# Design review: a nanobody against a ryegrass thioredoxin

The target is thioredoxin H2-2-like isoform X1 from *Lolium rigidum*. The site under review spans several of its loops and the neighbouring helices.

Target sequence: MGSLFSSETGSPAADGDSPSRVVTFRSKDRWDKHMEIVGSDASILVVVLFSAAWSEPGKMIEPIFKELSCSKTDAEFAKVDVDELSEVAKAFRVEAMPTFILLKGGKEVSRVLGANRNELIKQIEHHNSTRSAH

Starting nanobody: QVQLQESGGGLVQAGGSLRLSCAASGRTSGTKAVAWFRQTPGKEREFVAAISMKSDFRLYADSVKGRLTISRGNAKNTVSLQMNVLKPDDTAVYYCAAIVVIGDRFTTYWGQGTQVTVSS

Folding the sequences together gives this model.
């Protein structure tokens, strides 16, 4: 994977000064269309951060989430604001803030409650490794 | 700035119910969420529940799920906490909090608190 493929889809455009591959969804239509695409490919791990503008732990873990998006290039990283996409948050039964939900083939395989960096990393590595372990 | 007044605290037997109310006045438009916290002497304030002012999205601490319900009150700019099946461990001063976020800056405005005492 040379420069032709590896950096262009995950461009290190920083919000502020840090690079990020995190995609923020602000519309249900974009979310639904994206979920249809990733749901057709069970090999893709999607890590979704559910948070709110009023959640300080969620705000504090965002830099780590962005860092992970750049180091775990085999997975997709998404952010959903529960106030902007409350239907999506309700459908996933988000009951803690922040919540990370890990999806494969559009189905939840794991979730991490709260701003637990070590557990988040562990779950990402487990489910990404399982995808490639065969 | 936003000003908060709690009401509804008191003494209740274990298994009983109370309904706390938080009335917001003054400059309320910047408030993104209203939360309830509680504090026992010698301990830090503990999160109880929160409700989003934009979407009515609600959160609860694990220790109170299924027993306490946060909601918008009947009166404008009012949030309530319905407390059912109360336990002695629920004894605390309950604080209403307005969470104001401007840019990346979080500011929390607190009410003065209302005492809830649950006798065994």
């Amino acid at each position: 994977m040379g420069s032709l493929f590896s950096s262009e889809t995950g461009s290190p455009a920083a919000d502020g000064d840090s690079p990020s591959r995190v995609v923020t969804f602000r519309s249900k239509d974009r979310w639904d269309k994206h979920m249809e695409i990733v749901g057709s490919d069970a090999s893709i791990l999607v890590v979704v951060l559910f948070s709110a503008a009023w959640s300080e732990p969620g705000k504090m873990i965002e830099p780590i989430f962005k860092e992970l998006s750049c180091s775990k290039t085999d997975a997709e990283f998404a952010k959903v604001d529960v106030d902007e996409l409350s239907e999506v948050a309700k459908a996933f039964r988000v009951e803690a803030m922040p919540t990370f939900i890990l999806l494969k083939g559009g189905k939840e395989v794991s979730r991490v409650l709260g701003a637990n960096r070590n557990e988040l990393i562990k779950q990402i590595e487990h489910h990404n490794s399982t995808r490639s372990a065969h | 700035q936003v000003q908060l007044q709690e009401s509804g605290g008191g003494l209740v037997q274990a298994g009983g119910s109370l309904r706390l109310s938080c009335a917001a006045s003054g400059r309320t438009s910047g408030t993104k969420a209203v939360a309830w916290f509680r504090q026992t002497p010698g301990k830090e304030r503990e999160f109880v529940a929160a409700i989003s002012m934009k979407s009515d999205f609600r959160l609860y601490a694990d220790s109170v799920k299924g027993r306490l319900t946060i909601s918008r009150g009947n009166a404008k700019n009012t949030v309530s906490l319905q407390m059912n099946v109360l336990k002695p461990d629920d004894t605390a001063v309950y604080y209403c909090a307005a969470i104001v976020v401007i840019g990346d800056r979080f500011t929390t405005y607190w009410g003065q608190g209302t005492q809830v005492t649950v006798s065994s």

Numbering runs sequentially along each chain, not by an antibody scheme. All structures and binding effects described here come from computation, not measurement.

At the start, binder Lys32, Ala33, Ser52, Leu59, Val101 and Phe106 surround target Trp54. Binder Ser52 and Ser55 hydrogen-bond to target Asp83, binder Phe57 lies against target Val82, Val94 and Met97, and framework Lys65 forms a salt bridge with target Glu95. Each round applies one or more swaps to the incumbent, the best design so far.

## CDR3 around target Trp54

Round 1. Relative to the starting design, F106Y is predicted to disfavor complex formation. Binder Phe106 rests against target Ala53, Trp54, Ser55, Glu56 and Lys59, whereas tyrosine makes only a hydrogen bond to the Ala53 backbone. That bond apparently does not repay the lost packing.

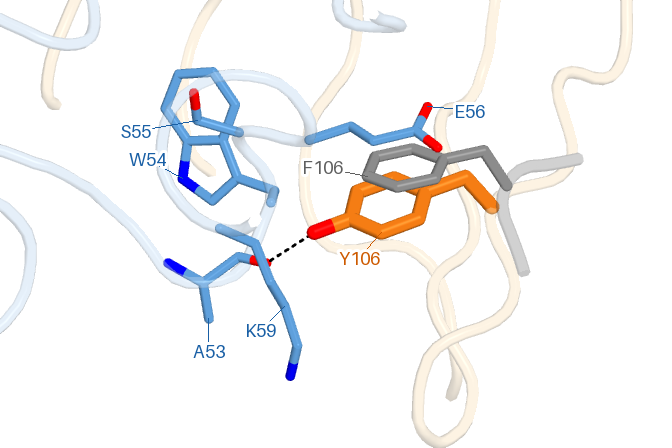
F106Y beside target Ala53, Trp54, Glu56 and Lys59, with the old binder overlaid on the new pose, the old side chain gray, the new one orange and target residues blue. Here and below, any dashes link polar atoms that lie close in one sampled model; the description keeps to bonds found in a majority of the models.

Round 2. Predicted affinity following V101F turns out much lower. Binder Val101 touches target Trp54, and with phenylalanine there the nanobody has no reliable placement. The ring may be too large for the space. The starting design remains the incumbent.

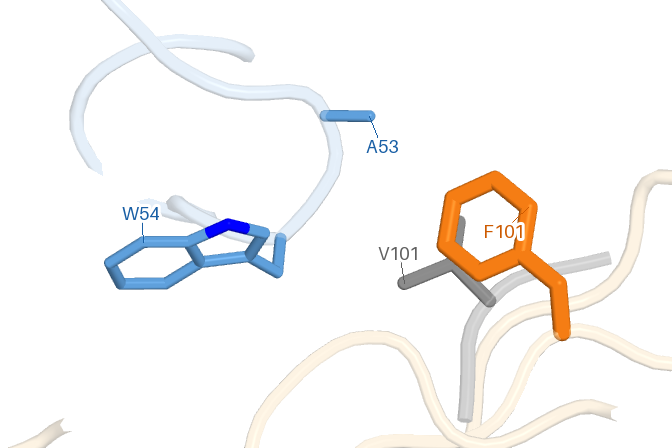
V101F, overlaid on the earlier pose, near target Ala53 and Trp54.

## CDR2 between target Val82 and Met97

Round 3. F57M+L59F in the binder: likely a far better binder than the incumbent, by prediction. Binder Phe57 contacts target Val82, Val94 and Met97; Met57 keeps Val94 and reaches the helix at Ser86, Ala89 and Lys90. Binder Phe59 retains the leucine's contacts with target Trp54, Glu95, Ala96 and Met97 and adds Val82.

New hydrogen bonds, each involving backbone, link binder Lys54 to target Asp83, binder Ser55 to target Lys90, and binder Tyr60 to target Glu95. Meanwhile binder Ser52 leaves target Trp54, and binder Ser55 releases target Asp83. Plausibly the ring fills the hydrophobic patch while the flexible methionine extends the interface, though this round cannot divide the credit. Both swaps carry forward.

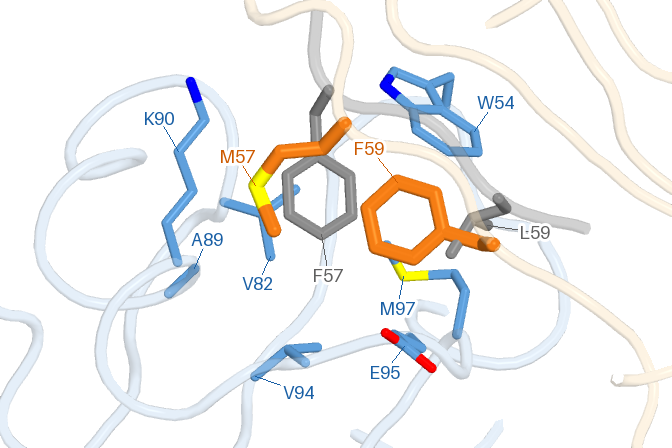
F57M+L59F among target Trp54, Val82, Ala89, Lys90, Val94, Glu95 and Met97.

Round 4. Against the target, the S52G+S55T variant is predicted to perform far worse than the incumbent. Binder Ser52 bonds to target Asp83, and the binder Ser55 backbone to target Lys90; the variant yields no trustworthy complex. Glycine removes a hydroxyl and threonine adds a branch that could strain the loop, so either may be responsible.

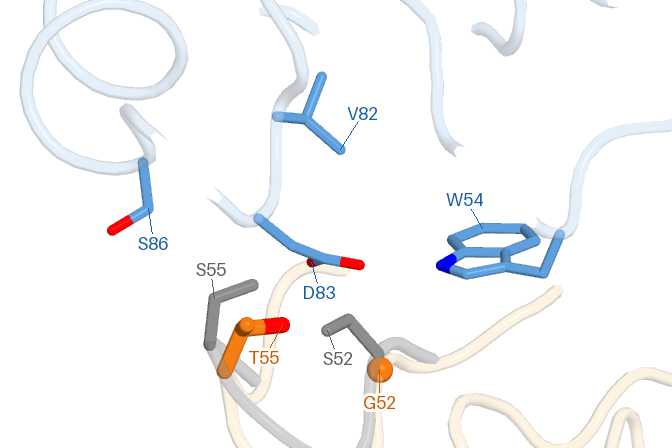
S52G+S55T, overlaid on the earlier pose, with target Trp54, Val82, Asp83 and Ser86.

## The loops flanking target Trp54

Round 5. In this model, A33I appears to leave the binder much worse at binding the target. Ala33, in CDR1, sits directly against target Trp54, and the isoleucine variant cannot be placed with confidence. There is probably little room beyond a methyl group.

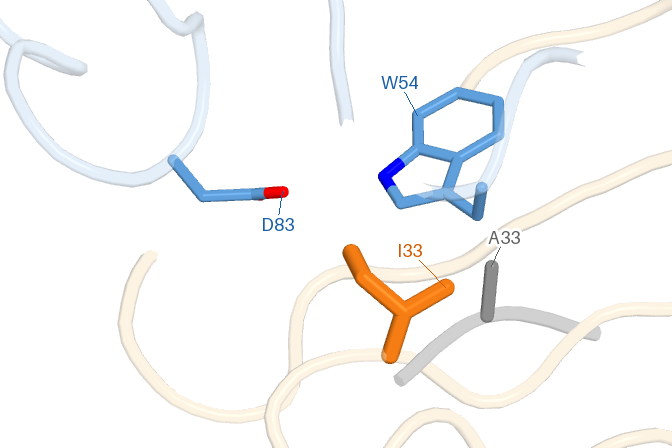
A33I near target Trp54 and Asp83.

Round 6. S55R+V101I probably impairs binding severely, according to the prediction. In the incumbent, binder Ser55 bonds through its backbone to target Lys90, and binder Val101 touches target Ala53 and Trp54. The variant's binding mode is uncertain. Both swaps add bulk, so crowding is possible at either position.

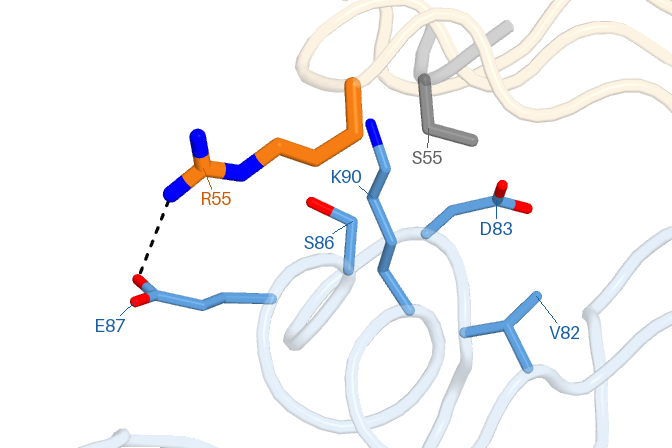
S55R with target Val82, Asp83, Ser86, Glu87 and Lys90.

Round 7. Relative to the incumbent, F59M+D104S seems to strongly disfavor the modelled complex. Binder Met59 keeps only target Met97 from the ring's broad footprint. In CDR3, Asp104 has a backbone hydrogen bond to target Lys59, while Ser104 makes no lasting contact.

The nanobody also shifts. Its Met57 trades target Ser86 and Ala89 for Val82, its Ser55 bonds to target Asp83 instead of Lys90, and its Ser52 returns to target Trp54. This undoes much of the round 3 arrangement, although neither swap is isolated.

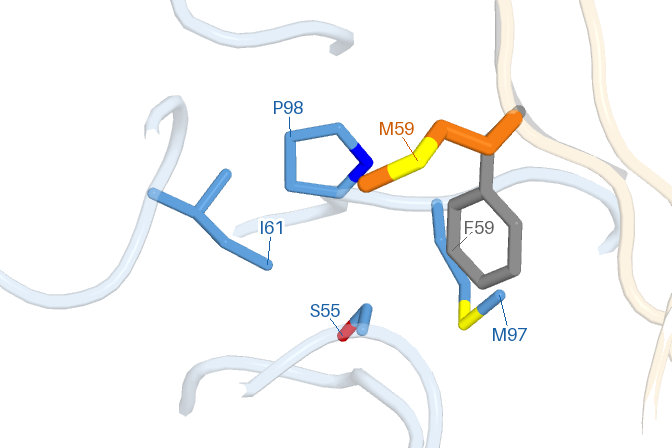
F59M, with the old binder overlaid on the new pose, near target Ser55, Ile61, Met97 and Pro98.

Round 8. Computed affinity following F59L turns out much lower. Restoring the original leucine removes the ring that spans target Trp54, Val82 and Glu95 through Met97, and no dependable pose remains. This single swap indicates that binder Phe59 matters, at least alongside Met57. The round 3 design stays the incumbent.

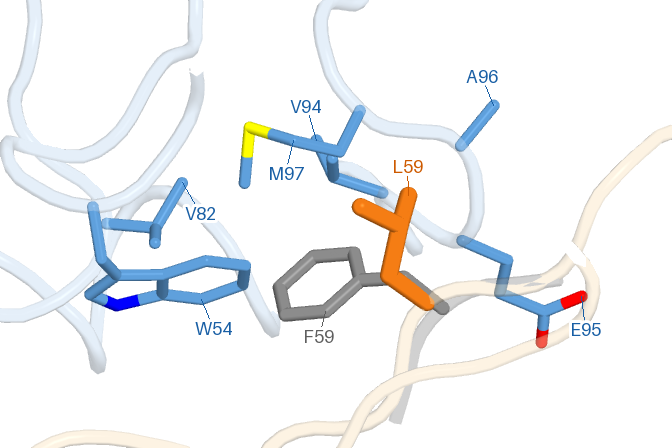
F59L, overlaid on the earlier pose, among target Trp54, Val82 and Val94 through Met97.

## CDR1 at target Trp54

Round 9. K32W in the binder: likely a better binder than the incumbent, as modelled. Both lysine and tryptophan contact target Trp54. Elsewhere, binder Ser55 regains its hydrogen bond to target Asp83, while binder Lys54 loses its bond to that residue's backbone. A broad indole may cover Trp54 better than a flexible, charged chain, though the contacts alone do not settle this. K32W carries forward.

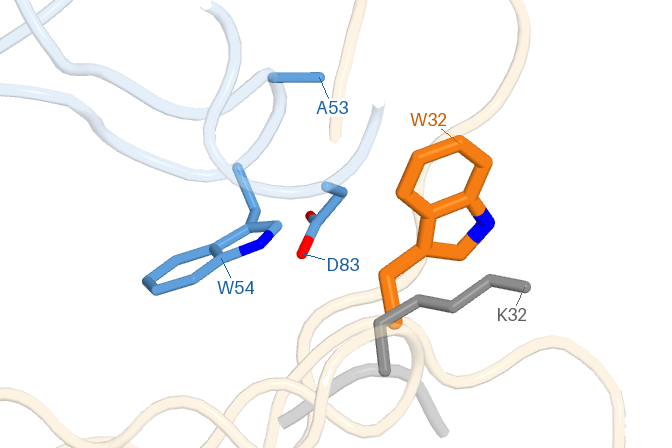
K32W beside target Ala53, Trp54 and Asp83.

## The polar and hydrophobic contacts of CDR2

Round 10. Against the target, the M57Q variant is predicted to perform far worse than the incumbent. Binder Met57 lies along target Ser86, Ala89, Lys90 and Val94, whereas glutamine gives no convincing complex. The two are similar in length, which suggests that a polar amide suits this surface poorly.

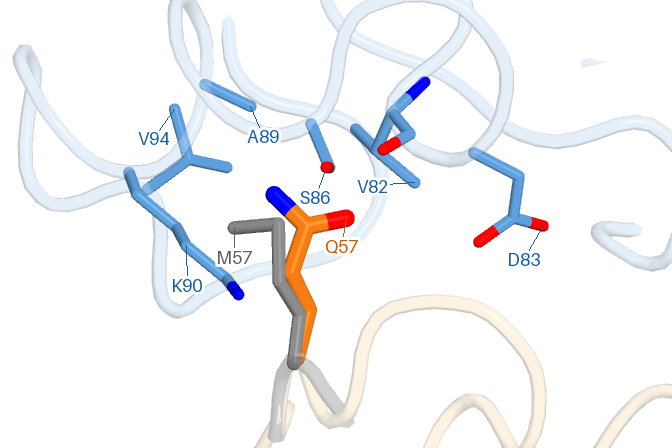
M57Q, overlaid on the earlier pose, near target Ser86, Ala89, Lys90 and Val94.

Round 11. In this model, S52R appears to leave the binder much worse at binding. Binder Ser52 hydrogen-bonds to target Asp83. Arginine could in principle pair with that carboxylate, but the variant has no reliable placement, perhaps because so long a side chain does not fit.

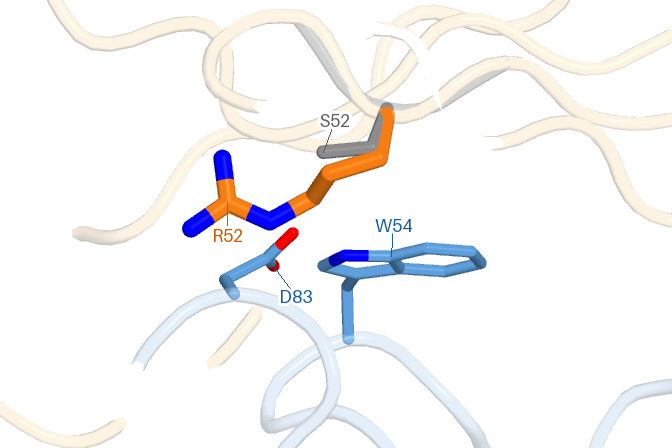
S52R, overlaid on the earlier pose, with target Trp54 and Asp83.

Round 12. R58N+F59Y is expected to impair binding greatly. Binder Arg58 only grazes target Val94 and Glu95, while binder Phe59 is extensively engaged, and the variant's pose is unresolved. A hydroxyl may be costly in the hydrophobic patch, but losing the arginine could also contribute.

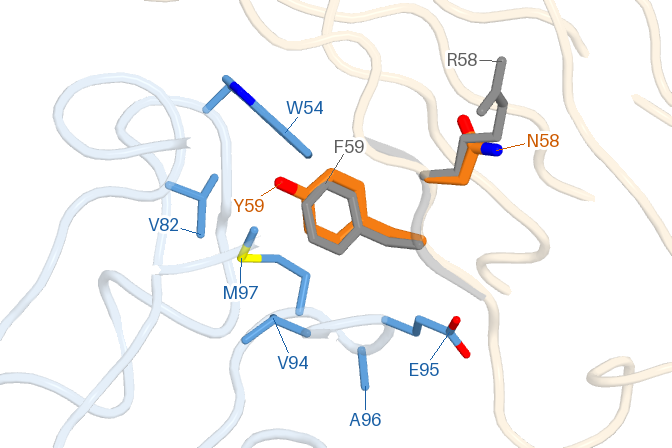
R58N+F59Y, overlaid on the earlier pose, among target Trp54, Val82 and Val94 through Met97.

Round 13. Relative to the incumbent, F59W is predicted to strongly disfavor complex formation. Binder Phe59 fits between target Trp54, Val82 and Met97, but tryptophan produces no credible arrangement. Aromatic character alone seems insufficient, and the larger ring system probably overfills the space.

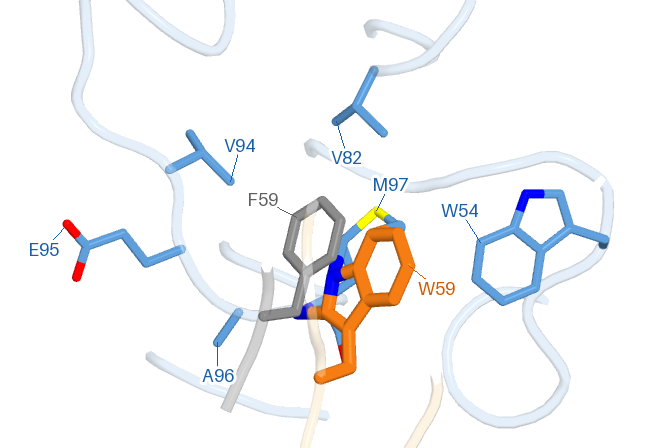
F59W among target Trp54, Val82 and Val94 through Met97.

## Packing at target Trp54 and the Ser86–Lys90 helix

Round 14. Modelled affinity following I99Y turns out lower. This CDR3 position contacts target Trp54 with either side chain, but binder Ser55 loses its hydrogen bond to target Asp83. The bulkier ring may nudge the interface. The lost bond is an incomplete explanation, since round 3 improves despite the same loss.

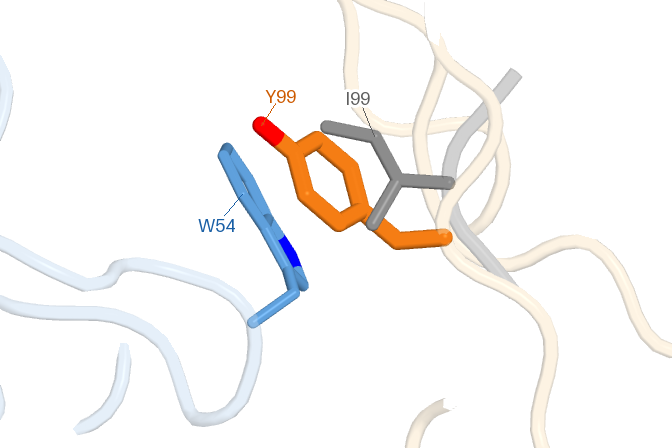
I99Y beside target Trp54.

Round 15. A33S+M57L in the binder: likely a far poorer binder than the incumbent, by prediction. Binder Ala33 touches target Trp54 and binder Met57 reaches the target helix, while the variant cannot be positioned reliably. Serine adds polarity beside the indole, and leucine is shorter and more branched than methionine. Either could account for the decline.

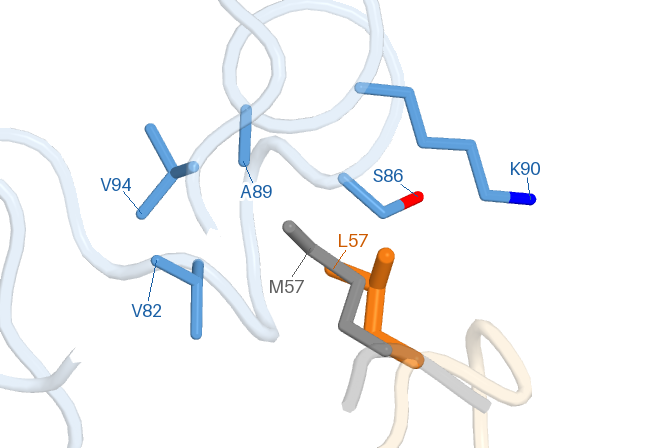
M57L near target Val82, Ser86, Ala89, Lys90 and Val94.

## The interface as a whole

The best design is the round 9 incumbent, K32W+F57M+L59F. It is predicted to bind far better than the start, and its interface is modelled with confidence.

Final nanobody: QVQLQESGGGLVQAGGSLRLSCAASGRTSGTWAVAWFRQTPGKEREFVAAISMKSDMRFYADSVKGRLTISRGNAKNTVSLQMNVLKPDDTAVYYCAAIVVIGDRFTTYWGQGTQVTVSS

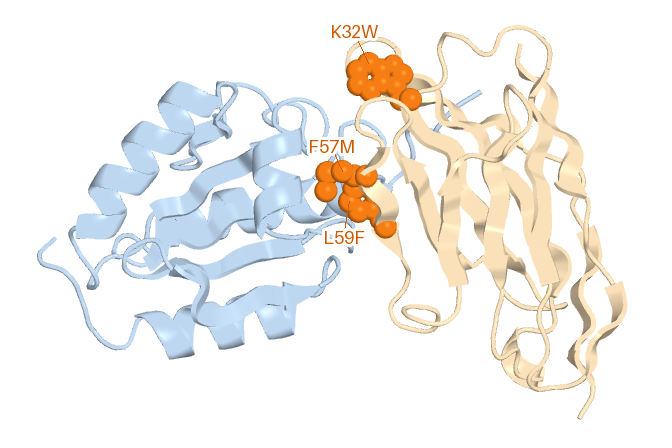
The whole final complex, with the target pale blue, the binder pale orange and side chains that differ from the start as orange spheres.

The predictions favor a close, nonpolar enclosure of target Trp54, built from binder Trp32, Ala33, Ala50, Phe59, Ile99, Val101 and Phe106. A large aromatic helps at binder position 32, whereas the larger residues tried at 33, 99 and 101, and tyrosine at 106, are disfavored.

In CDR2, they favor phenylalanine at 59 to span target Trp54, Val82 and Met97, and a flexible, hydrophobic methionine at 57 to reach the helix. Leucine or tryptophan at 59 and glutamine at 57 are each best avoided.

Around this core, the favored design keeps small hydrogen-bonding serines at binder positions 52 and 55 facing target Asp83, and holds target Glu95 through the binder's Tyr60 backbone and Lys65 side chain. Arginine at 52 is disfavored despite its complementary charge. The evidence at 55 comes only from paired swaps, and positions 50, 60 and 65 are untested.